An antibody Fv against an ACT domain-containing protein: substitutions at the VH and VL interface

The target is an ACT domain-containing protein from Oligoflexus, and the binder is an antibody Fv, a paired VH and VL. All the structures described here are predicted, and every effect is a score computed from such a prediction; no experiment has confirmed any of them.

Target sequence: MLYHAEILARDEEGVMERILRVFRHRGYSTRTLRATCDQEQNLIHIEIEGDSERPLSQLSLQIEKLCEVIEVTVGSLPAVLPKFESRGLNQVMRRPVYASSSRG

Starting design, VH then VL: VH: EVQLVQSGAEVKKPGASVKVSCKASGFTYKNPLVHWVRQRPGQGLEWIGWIIIRDGNAMFDPKFQGKARITVDASISTAYLELSRLRSDDTAVYYCSRGFLKYWGQGTLVTVSS VL: AVVMTQTPLSLPVTLGQPASISCKSSQSLFYGSFSYRLNWFQQRPGQSPKRLIYLLSNRDSGVPDRFSGSGSGTDFTLKISRVEAEDLGVYYCWQKGPFGGTFGQGTKLEIK

Modelled complex:
């Protein structure tokens, strides 16, 4: 089934890795990831979409255990929802590419 | 068994301040987040802001910046909404809520009249 | 800023018949941080609001399956397949942003 997870967390170093590790280790594939930061409040809002055969309640319980996580909501995508978002494969959450490779 | 219990109704004069409390019980979250929502008589719901109880970080809808303060006393699992310089159009029921607006307090009527 | 507009503002219904409430956003919510975070709330007379639907179409526990949410882009709908007396009240859509949200004006569901 397709799922959507929404996570609000403190933007501590390594929080994204700790969150994604739960998804990977618990059998929740990740197709789309989107994050928005608020630097004044040191918060990160994370949306993850993917698929899994596992219960969604288990995912939310495991994410809630992380000390940086403030709130989490996990739900299924609608059964008849078209696959319009499947085109967002290039969502790389990275800093701007800098010119360090120009010395090569 | 998850409960949010708010303080009782208040009657205030214009220019005064009010402090509404919201006490949570039955919650085991490490970083509880509390929302505040306003409903003026005969009107719809308006989101005011939220606070993270453990560390006191708060965020507000721009409409309420400088009007509202949200504070916490984590030792008693209680969040507070404080409104300053009250006007008659601040008369409303004020709700606290948790769990992305899943759990709601009973509401606190604040009446501002001369 | 996203503005949520509900129609109708008042919806007279007959018990046992279907009802449909529309919510439109001033900006597209399709495919992005906003499109899956449309929620619906019910407020019965004299009661606190109650969340019915989260993440577009997911019913909260205890919500009857006669309630369904759907939509995409700017247009969203709450449907009640067969209205019951306990369904009277006001219904709000709510678009959740990353750090806040916006309610629609409400739709009052009333008999006759």
């Amino acid at each position: 089934m397709l799922y959507h997870a929404e996570i609000l967390a403190r933007d501590e170093e390594g929080v994204m890795e700790r969150i994604l590790r739960v998804f990977r280790h618990r059998g929740y594939s990740t197709r789309t990831l989107r994050a928005t930061c608020d630097q004044e409040q040191n918060l990160i809002h994370i949306e993850i979409e993917g698929d899994s055969e596992r219960p969604l309640s288990q995912l939310s319980l495991q994410i809630e255990k992380l000390c940086e996580v403030i709130e989490v909501t996990v739900g299924s995508l609608p059964a008849v929802l078209p696959k319009f978002e499947s085109r967002g494969l290039n969502q790389v959450m990275r800093r701007p590419v800098y010119a360090s490779s120009s010395r090569g | 068994e998850v409960q949010l219990v708010q303080s009782g109704a208040e009657v205030k004069k214009p220019g005064a301040s009010v402090k509404v409390s919201c006490k949570a019980s039955g919650f085991t979250y490490k970083n509880p987040l509390v929302h505040w929502v306003r409903q003026r008589p005969g009107q719809g719901l308006e989101w005011i802001g939220w606070i993270i109880i453990r560390d006191g970080n708060a965020m507000f809808d721009p409409k309420f910046q400088g009007k509202a303060r949200i504070t916490v006393d984590a030792s008693i699992s209680t969040a507070y909404l404080e409104l300053s310089r009250l006007r008659s159009d601040d008369t409303a029921v004020y709700y606290c809520s948790r769990g992305f607006l899943k759990y709601w307090g009973q509401g606190t009527l604040v009446t501002v009249s001369s | 800023a996203v503005v949520m507009t509900q129609t109708p503002l008042s919806l007279p219904v007959t018990l046992g018949q279907p009802a449909s409430i529309s919510c439109k956003s001033s900006q597209s919510l399709f495919y992005g941080s906003f499109s899956y975070r449309l929620n619906w709330f019910q407020q019965r007379p004299g009661q606190s609001p109650k969340r019915l639907i989260y993440l577009l179409s997911n019913r909260d526990s205890g919500v009857p399956d006669r309630f369904s949410g759907s939509g995409s882009g700017t247009d969203f709908t709450l449907k009640i397949s067969r209205v019951e007396a306990e369904d009277l009240g006001v219904y709000y859509c709510w678009q959740k942003g990353p750090f806040g949200g916006t309610f629609g004006q409400g739709t009052k569901l009333e008999i006759k």

Residues are numbered sequentially along each chain. In its modelled pose, the starting design lies across strands of the target and the loops beside them. On the VH side, Asn31 hydrogen-bonds to the backbone of target Cys67 and Val69, Leu33 packs against Ile70 and Glu71, Asp55 forms a salt bridge with Arg10, and Phe100 lies along Glu71 to Thr73. On the VL side, Arg37 pairs with Glu47 and Lys96 with Glu6, while Tyr36, Leu55 and Phe99 supply much of the nonpolar contact. Each candidate below is compared with the best design so far, the template.

The first candidate carries two substitutions, VH methionine 59 to asparagine and VL tyrosine 31 to lysine. In the template, Met59 packs on target Gln41, and Tyr31 only just reaches Arg34. The pair is predicted to make no difference to binding, so the template stays. Asn59 and Lys31 each keep only a marginal contact with the same target residues. Both positions seem to sit at the edge of the interface, where little is at stake.

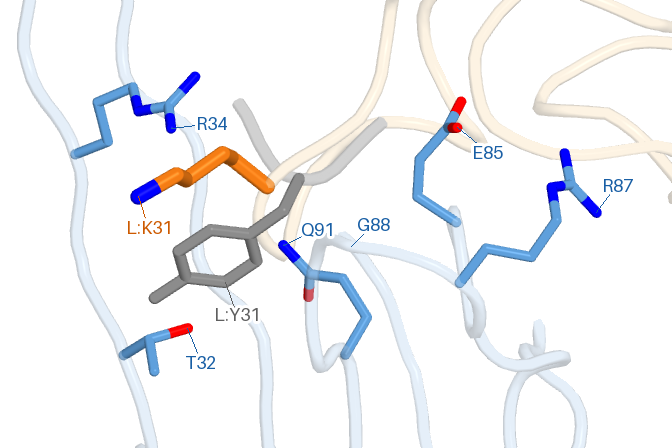
VL tyrosine 31 to lysine, with the old side chain in gray, the new one in orange and target residues, including Arg34 and Glu85, in blue. Here and below, any dashes link polar atoms that lie close in one sampled model; the text goes by what most predictions agree on, which may be fewer bonds.

The next candidate changes VL tyrosine 54 to glycine and VL serine 57 to glycine. Tyr54 packs on target Thr73, and Ser57 lightly touches Ser76 and Pro78. Carrying both glycines, the binder is predicted to be weaker than the template, which is retained. Neither glycine keeps a steady contact with the target, and the pose shifts. Lost side-chain contact is a likely cause, though the two changes are not separated.

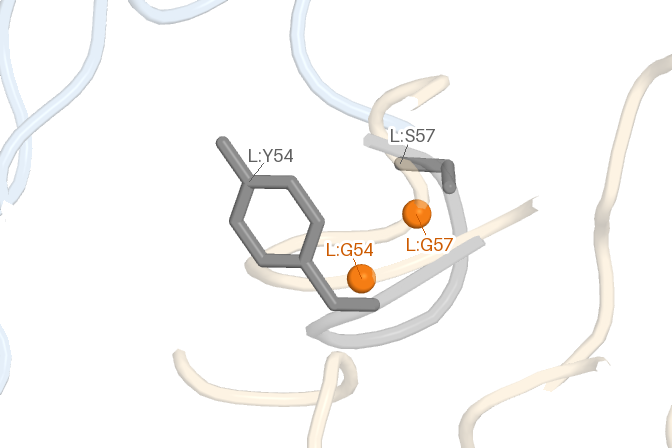
VL tyrosine 54 to glycine and serine 57 to glycine, with the old binder laid onto the new pose and no target residue close enough to be drawn.

Two VH substitutions follow, asparagine 57 to tryptophan and glycine 99 to isoleucine. Asn57 hydrogen-bonds to the backbone of target Gln41, and Gly99 lies close to Glu71 with little contact. By the model's reckoning, this variant is a much weaker binder than the template, which stays in place. The model does not settle on a reliable pose, so there are no new contacts to interpret. The added bulk may be hard to accommodate, but which residue is responsible remains open.

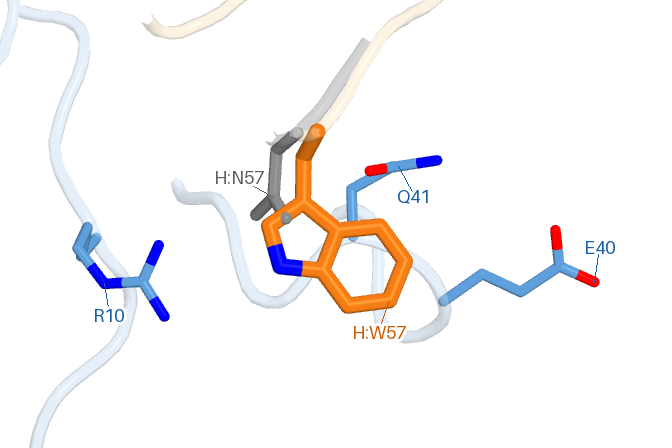
VH asparagine 57 to tryptophan, with the variant laid onto the earlier design's pose, near target Arg10, Glu40 and Gln41.

The next candidate has a single substitution, VL arginine 37 to tyrosine. Arg37 packs on target Glu6, His45 and Glu47 and forms a salt bridge with Glu47. With tyrosine, the binder appears, in the prediction, to bind the target just as tightly, and the template is unchanged. Tyr37 hydrogen-bonds to His4 and Glu47 and packs on His4, Glu6 and Glu47. These polar and aromatic contacts plausibly make up for the lost charge pair.

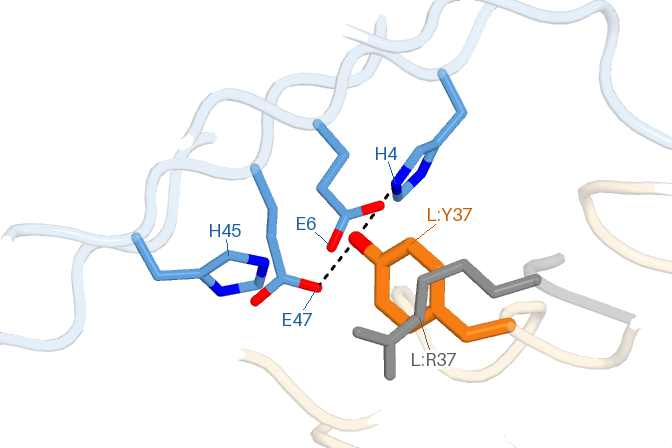
VL arginine 37 to tyrosine, near target His4, Glu6, His45 and Glu47.

The same loop is then changed at two neighbouring positions, VL tyrosine 36 to asparagine and arginine 37 to serine. Tyr36 packs on target His4 and Leu77; Arg37 makes the contacts just described. For this pair the predicted outcome is no change in affinity, and the template stays. Asn36 still packs on His4 and Leu77 and adds a hydrogen bond to Glu49, while Ser37 hydrogen-bonds to Glu6. The new polar contacts may offset what the smaller side chains give up.

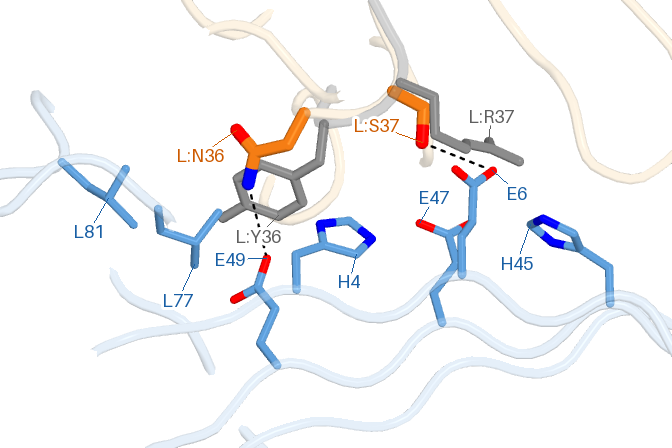
VL tyrosine 36 to asparagine and arginine 37 to serine, near target His4, Glu6, Glu47, Glu49 and Leu77.

VH asparagine 57 is now changed to serine on its own. The asparagine hydrogen-bonds to the backbone of target Gln41. The substitution is predicted to make no difference to binding, and the template is kept. Ser57 has only slight contact with Gln41, which suggests that the asparagine's hydrogen bond contributes little.

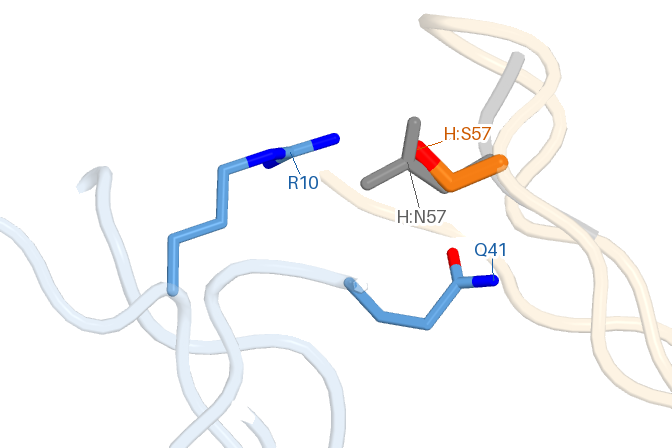
VH asparagine 57 to serine, near target Arg10 and Gln41.

The next candidate combines VH proline 32 to lysine with VL arginine 37 to tyrosine. Pro32 has no steady contact with the target, whereas Arg37 pairs with Glu47. Carrying both substitutions, the binder is predicted to be stronger than the template, and it becomes the new template. Lys32 forms a salt bridge with target Glu64, and Tyr37 makes the same contacts as before. The pose shifts, and Asp55 loses its salt bridge with Arg10. Since tyrosine 37 alone is predicted to be neutral, the gain probably depends on Lys32, alone or in combination, with its positive charge facing an acidic residue.

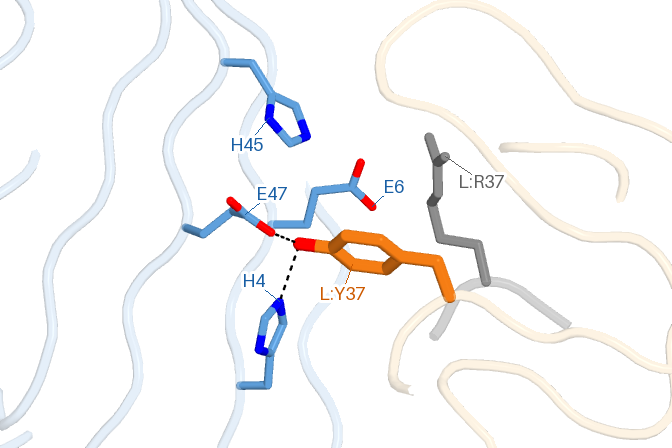
VL arginine 37 to tyrosine, in the candidate that also carries VH lysine 32, near target His4, Glu6, His45 and Glu47.

On this template, VH alanine 58 is changed to tyrosine and VH phenylalanine 100 to arginine. Ala58 has slight contact with target Gln41, and Phe100 has slight contact with Glu71 and Thr73. By the model's reckoning, the variant is as good a binder as the template, which remains. Tyr58 makes a backbone hydrogen bond to Gln41. Arg100 packs on Glu71 and Thr73 and hydrogen-bonds to both, through its backbone to Glu71. Contacts by Met59 and Lys96 are lost, which may cancel these additions.

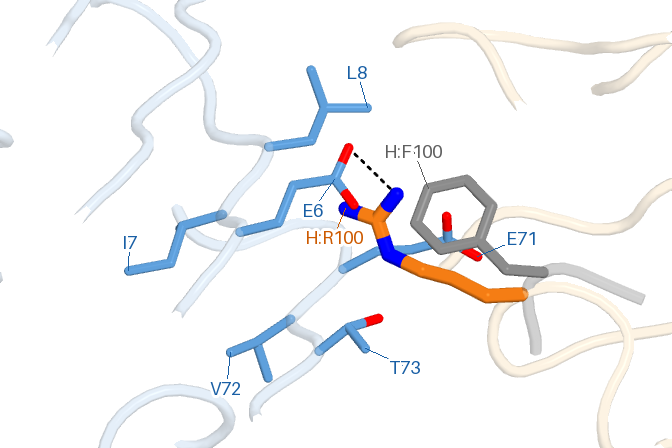
VH phenylalanine 100 to arginine, near target Glu6, Leu8, Glu71 and Thr73.

The following candidate pairs VH leucine 33 to lysine with VH asparagine 57 to threonine. Leu33 packs on target Ile70 and Glu71 and makes a backbone hydrogen bond to Glu71; Asn57 has slight contact with Gln41. With both substitutions, the binder appears, in the prediction, to bind the target less tightly, and the template stays. Lys33 still packs on both residues and gains a salt bridge with Glu71, while Thr57 hydrogen-bonds to Arg10. One possible reason is that burying lysine's charge beside Ile70 costs more than the new pairing returns, but the two changes are not separated.

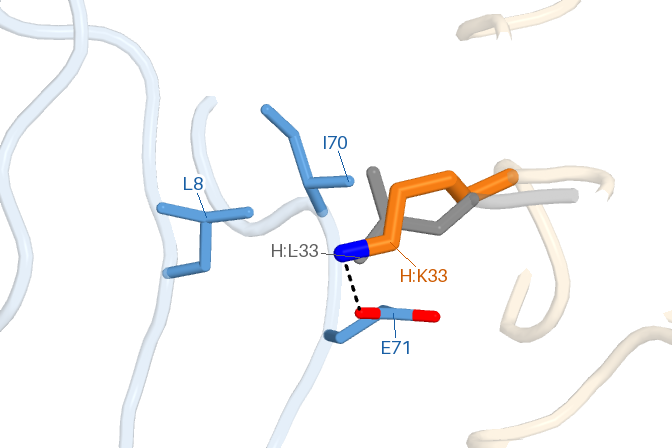
VH leucine 33 to lysine, near target Leu8, Ile70 and Glu71.

Two VL substitutions come next, tyrosine 36 to tryptophan and lysine 96 to arginine. Tyr36 packs on target His4, Leu77 and Leu81, and Lys96 packs on Glu6 and forms a salt bridge with it. For this pair the predicted outcome is a gain of affinity, and the candidate becomes the template. Trp36 packs on Leu77 and Pro82, and Arg96 keeps the salt bridge with Glu6. A larger aromatic surface against nonpolar residues may help, but the shares of the two changes cannot be told apart.

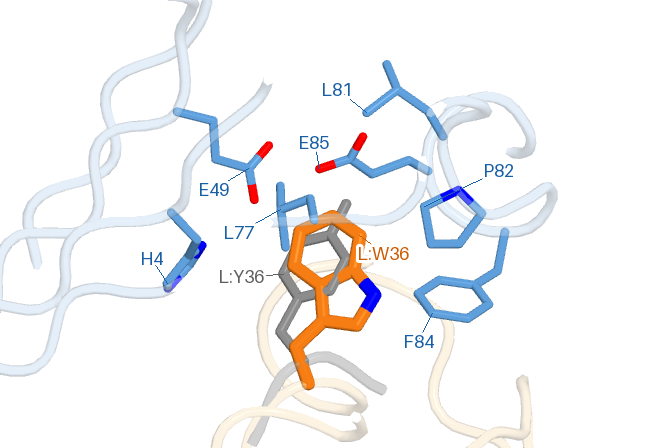
VL tyrosine 36 to tryptophan, near target His4, Leu77, Leu81 and Pro82.

VH phenylalanine 100 is then changed to tyrosine. The phenylalanine packs on target Glu71. The substitution is predicted to improve binding, and it is carried forward in the new template. Tyr100 packs on Glu71 as before, so its own contacts do not explain the result. The pose shifts, however: Asn31 now hydrogen-bonds to Glu71, and Lys32 to the backbone of Cys67. These changes elsewhere may account for the predicted gain.

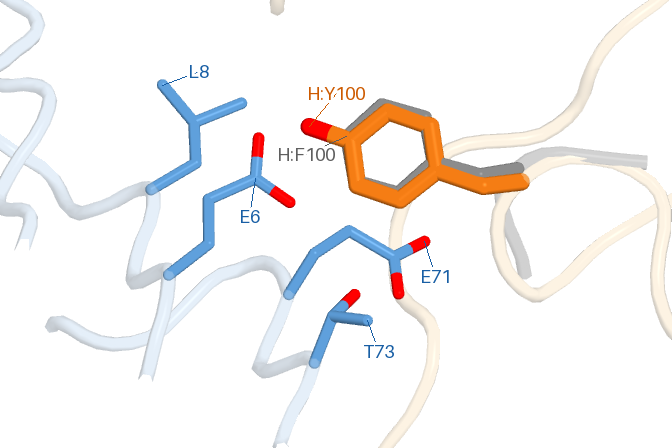
VH phenylalanine 100 to tyrosine, near target Glu6, Leu8, Glu71 and Thr73.

The next substitution is VL serine 33 to asparagine. Ser33 lies at the margin of target Arg34, Glu47 and Phe84. Carrying asparagine, the binder is predicted to be no different from the template, which stays. Asn33 has only slight contact with Arg34, so the larger polar side chain seems to find no useful partner.

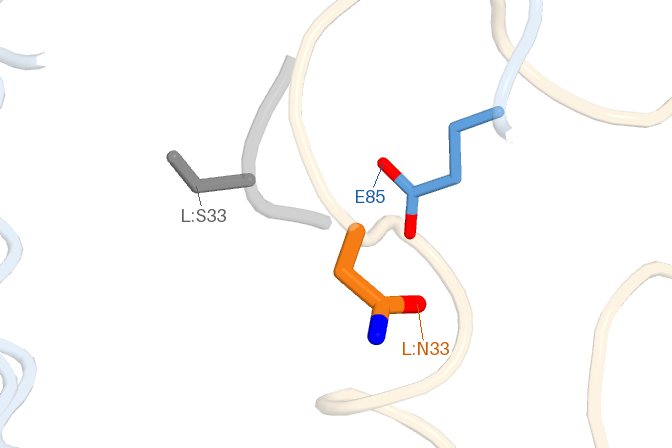
VL serine 33 to asparagine, with the old binder laid onto the new pose, near target Glu85.

VH tyrosine 100 to glycine is tried together with VL tyrosine 54 to histidine. Tyr100 packs on target Glu71; Tyr54 packs on Thr73 and hydrogen-bonds to the backbone of Val74. By the model's reckoning, the variant is a much weaker binder than the template, which is retained. Gly100 makes only a backbone hydrogen bond to Glu71, and His54 keeps the bond to Val74 but not the packing. Loss of aromatic surface at both positions is a plausible cause, with neither change singled out.

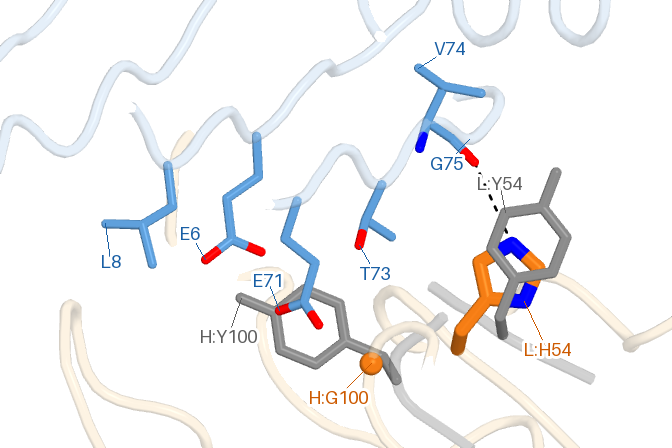
VH tyrosine 100 to glycine and VL tyrosine 54 to histidine, near target Glu71, Thr73 and Val74.

Next come VH lysine 32 to tyrosine and VL leucine 55 to histidine. Lys32 packs on target Val69 and Ile70 and hydrogen-bonds to the backbone of Cys67 and Val69; Leu55 packs on Thr73, Val74 and Gly75. With both substitutions, the binder appears, in the prediction, to bind the target less tightly, and the template stays. Tyr32 has little contact with Ile70 and Glu71, while His55 packs on His4 and Thr73 and hydrogen-bonds to Glu6. Losing the lysine's hydrogen bonds may matter, though histidine 55 could also contribute.

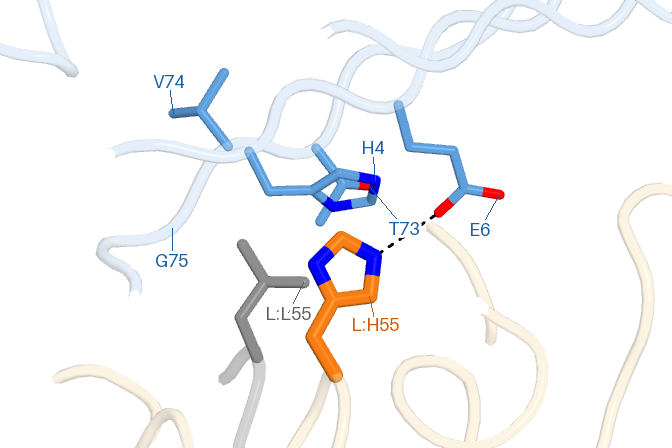
VL leucine 55 to histidine, near target His4, Glu6, Thr73, Val74 and Gly75.

VL serine 28 is changed to threonine. The serine has no steady contact with the target. The predicted outcome is no change in affinity, and the template is unchanged. Thr28 packs on target Glu85, but a small side chain against a charged one probably adds little.

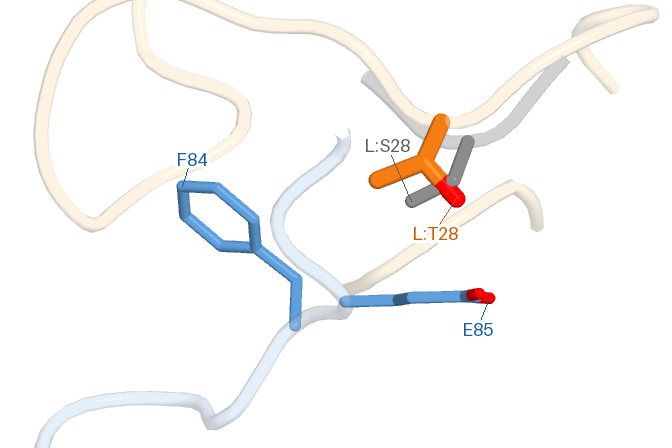
VL serine 28 to threonine, with the old binder laid onto the new pose, near target Phe84 and Glu85.

VL arginine 96 is changed to glutamine. The arginine forms a salt bridge with target Glu6. The substitution is predicted to impair binding severely, and the template is kept. Gln96 still hydrogen-bonds to Glu6 but has no charge to pair with it, which is the likely reason. The pose also shifts, and Lys32 loses its hydrogen bond to the backbone of Cys67.

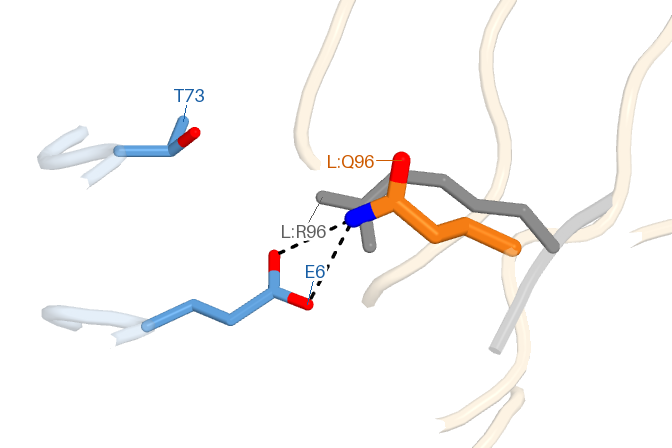
VL arginine 96 to glutamine, near target Glu6 and Thr73.

Another candidate joins VL serine 57 to tyrosine with VL proline 98 to isoleucine. Ser57 has slight contact with target Pro78, and Pro98 packs on His45. Carrying both, the binder is predicted to be no different from the template, which stays. Tyr57 packs on Pro78 and Ile98 still packs on His45, so the nonpolar contact at 98 appears to be preserved, while the extra contact at 57 brings no visible benefit.

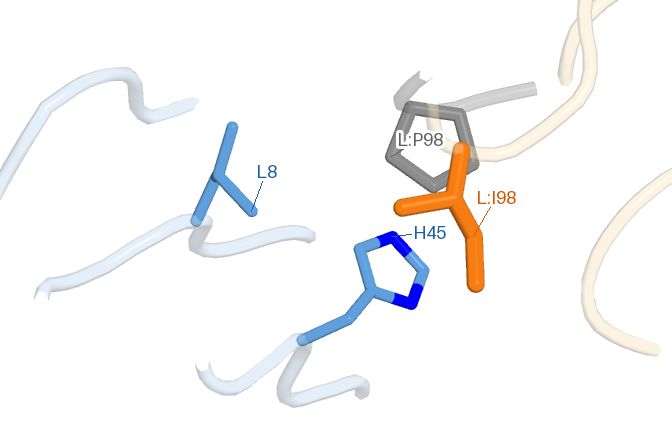
VL proline 98 to isoleucine, with the old binder laid onto the new pose, near target Leu8 and His45.

The overall best is therefore the template that carries VH lysine 32 and tyrosine 100 with VL tryptophan 36, tyrosine 37 and arginine 96. It is predicted to bind far better than the starting design, and the model is confident of its interface.

Final design, VH then VL: VH: EVQLVQSGAEVKKPGASVKVSCKASGFTYKNKLVHWVRQRPGQGLEWIGWIIIRDGNAMFDPKFQGKARITVDASISTAYLELSRLRSDDTAVYYCSRGYLKYWGQGTLVTVSS VL: AVVMTQTPLSLPVTLGQPASISCKSSQSLFYGSFSWYLNWFQQRPGQSPKRLIYLLSNRDSGVPDRFSGSGSGTDFTLKISRVEAEDLGVYYCWQRGPFGGTFGQGTKLEIK

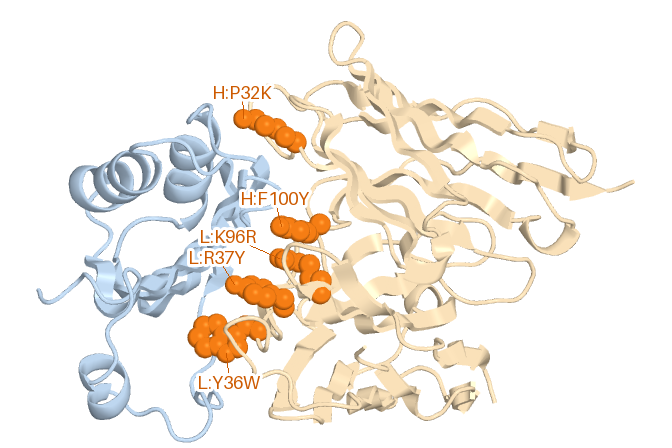
The whole final complex, with the target in pale blue, the binder in pale orange and the side chains that differ from the start shown as orange spheres.

Taken together, the predictions favor a binder that answers the target's acidic residues with well-placed positive charge and keeps nonpolar and aromatic side chains over its strands. The clearest case is VL 96, which needs a full positive charge opposite Glu6; glutamine, tested alone, is not enough. At VH 32, lysine is favored for its polar contacts around Cys67 and Val69, although both tests there include a second change. Positive charge is not welcome everywhere, since lysine at VH 33, in a paired test, goes with weaker predicted binding; leucine is the safer choice beside Ile70. VH 100 favors tyrosine over phenylalanine, and glycine is best avoided there, as are glycine and histidine at VL 54, though these predicted losses all come from paired changes. Leucine at VL 55 is also worth keeping, with similar doubt. Tryptophan at VL 36 is favored only as part of a pair. VL 37 tolerates arginine, tyrosine and, alongside asparagine 36, serine. VH 57 accepts serine, but tryptophan there, combined with isoleucine 99, is a risk. Changes at the margins, such as VL 28 and 33, offer little.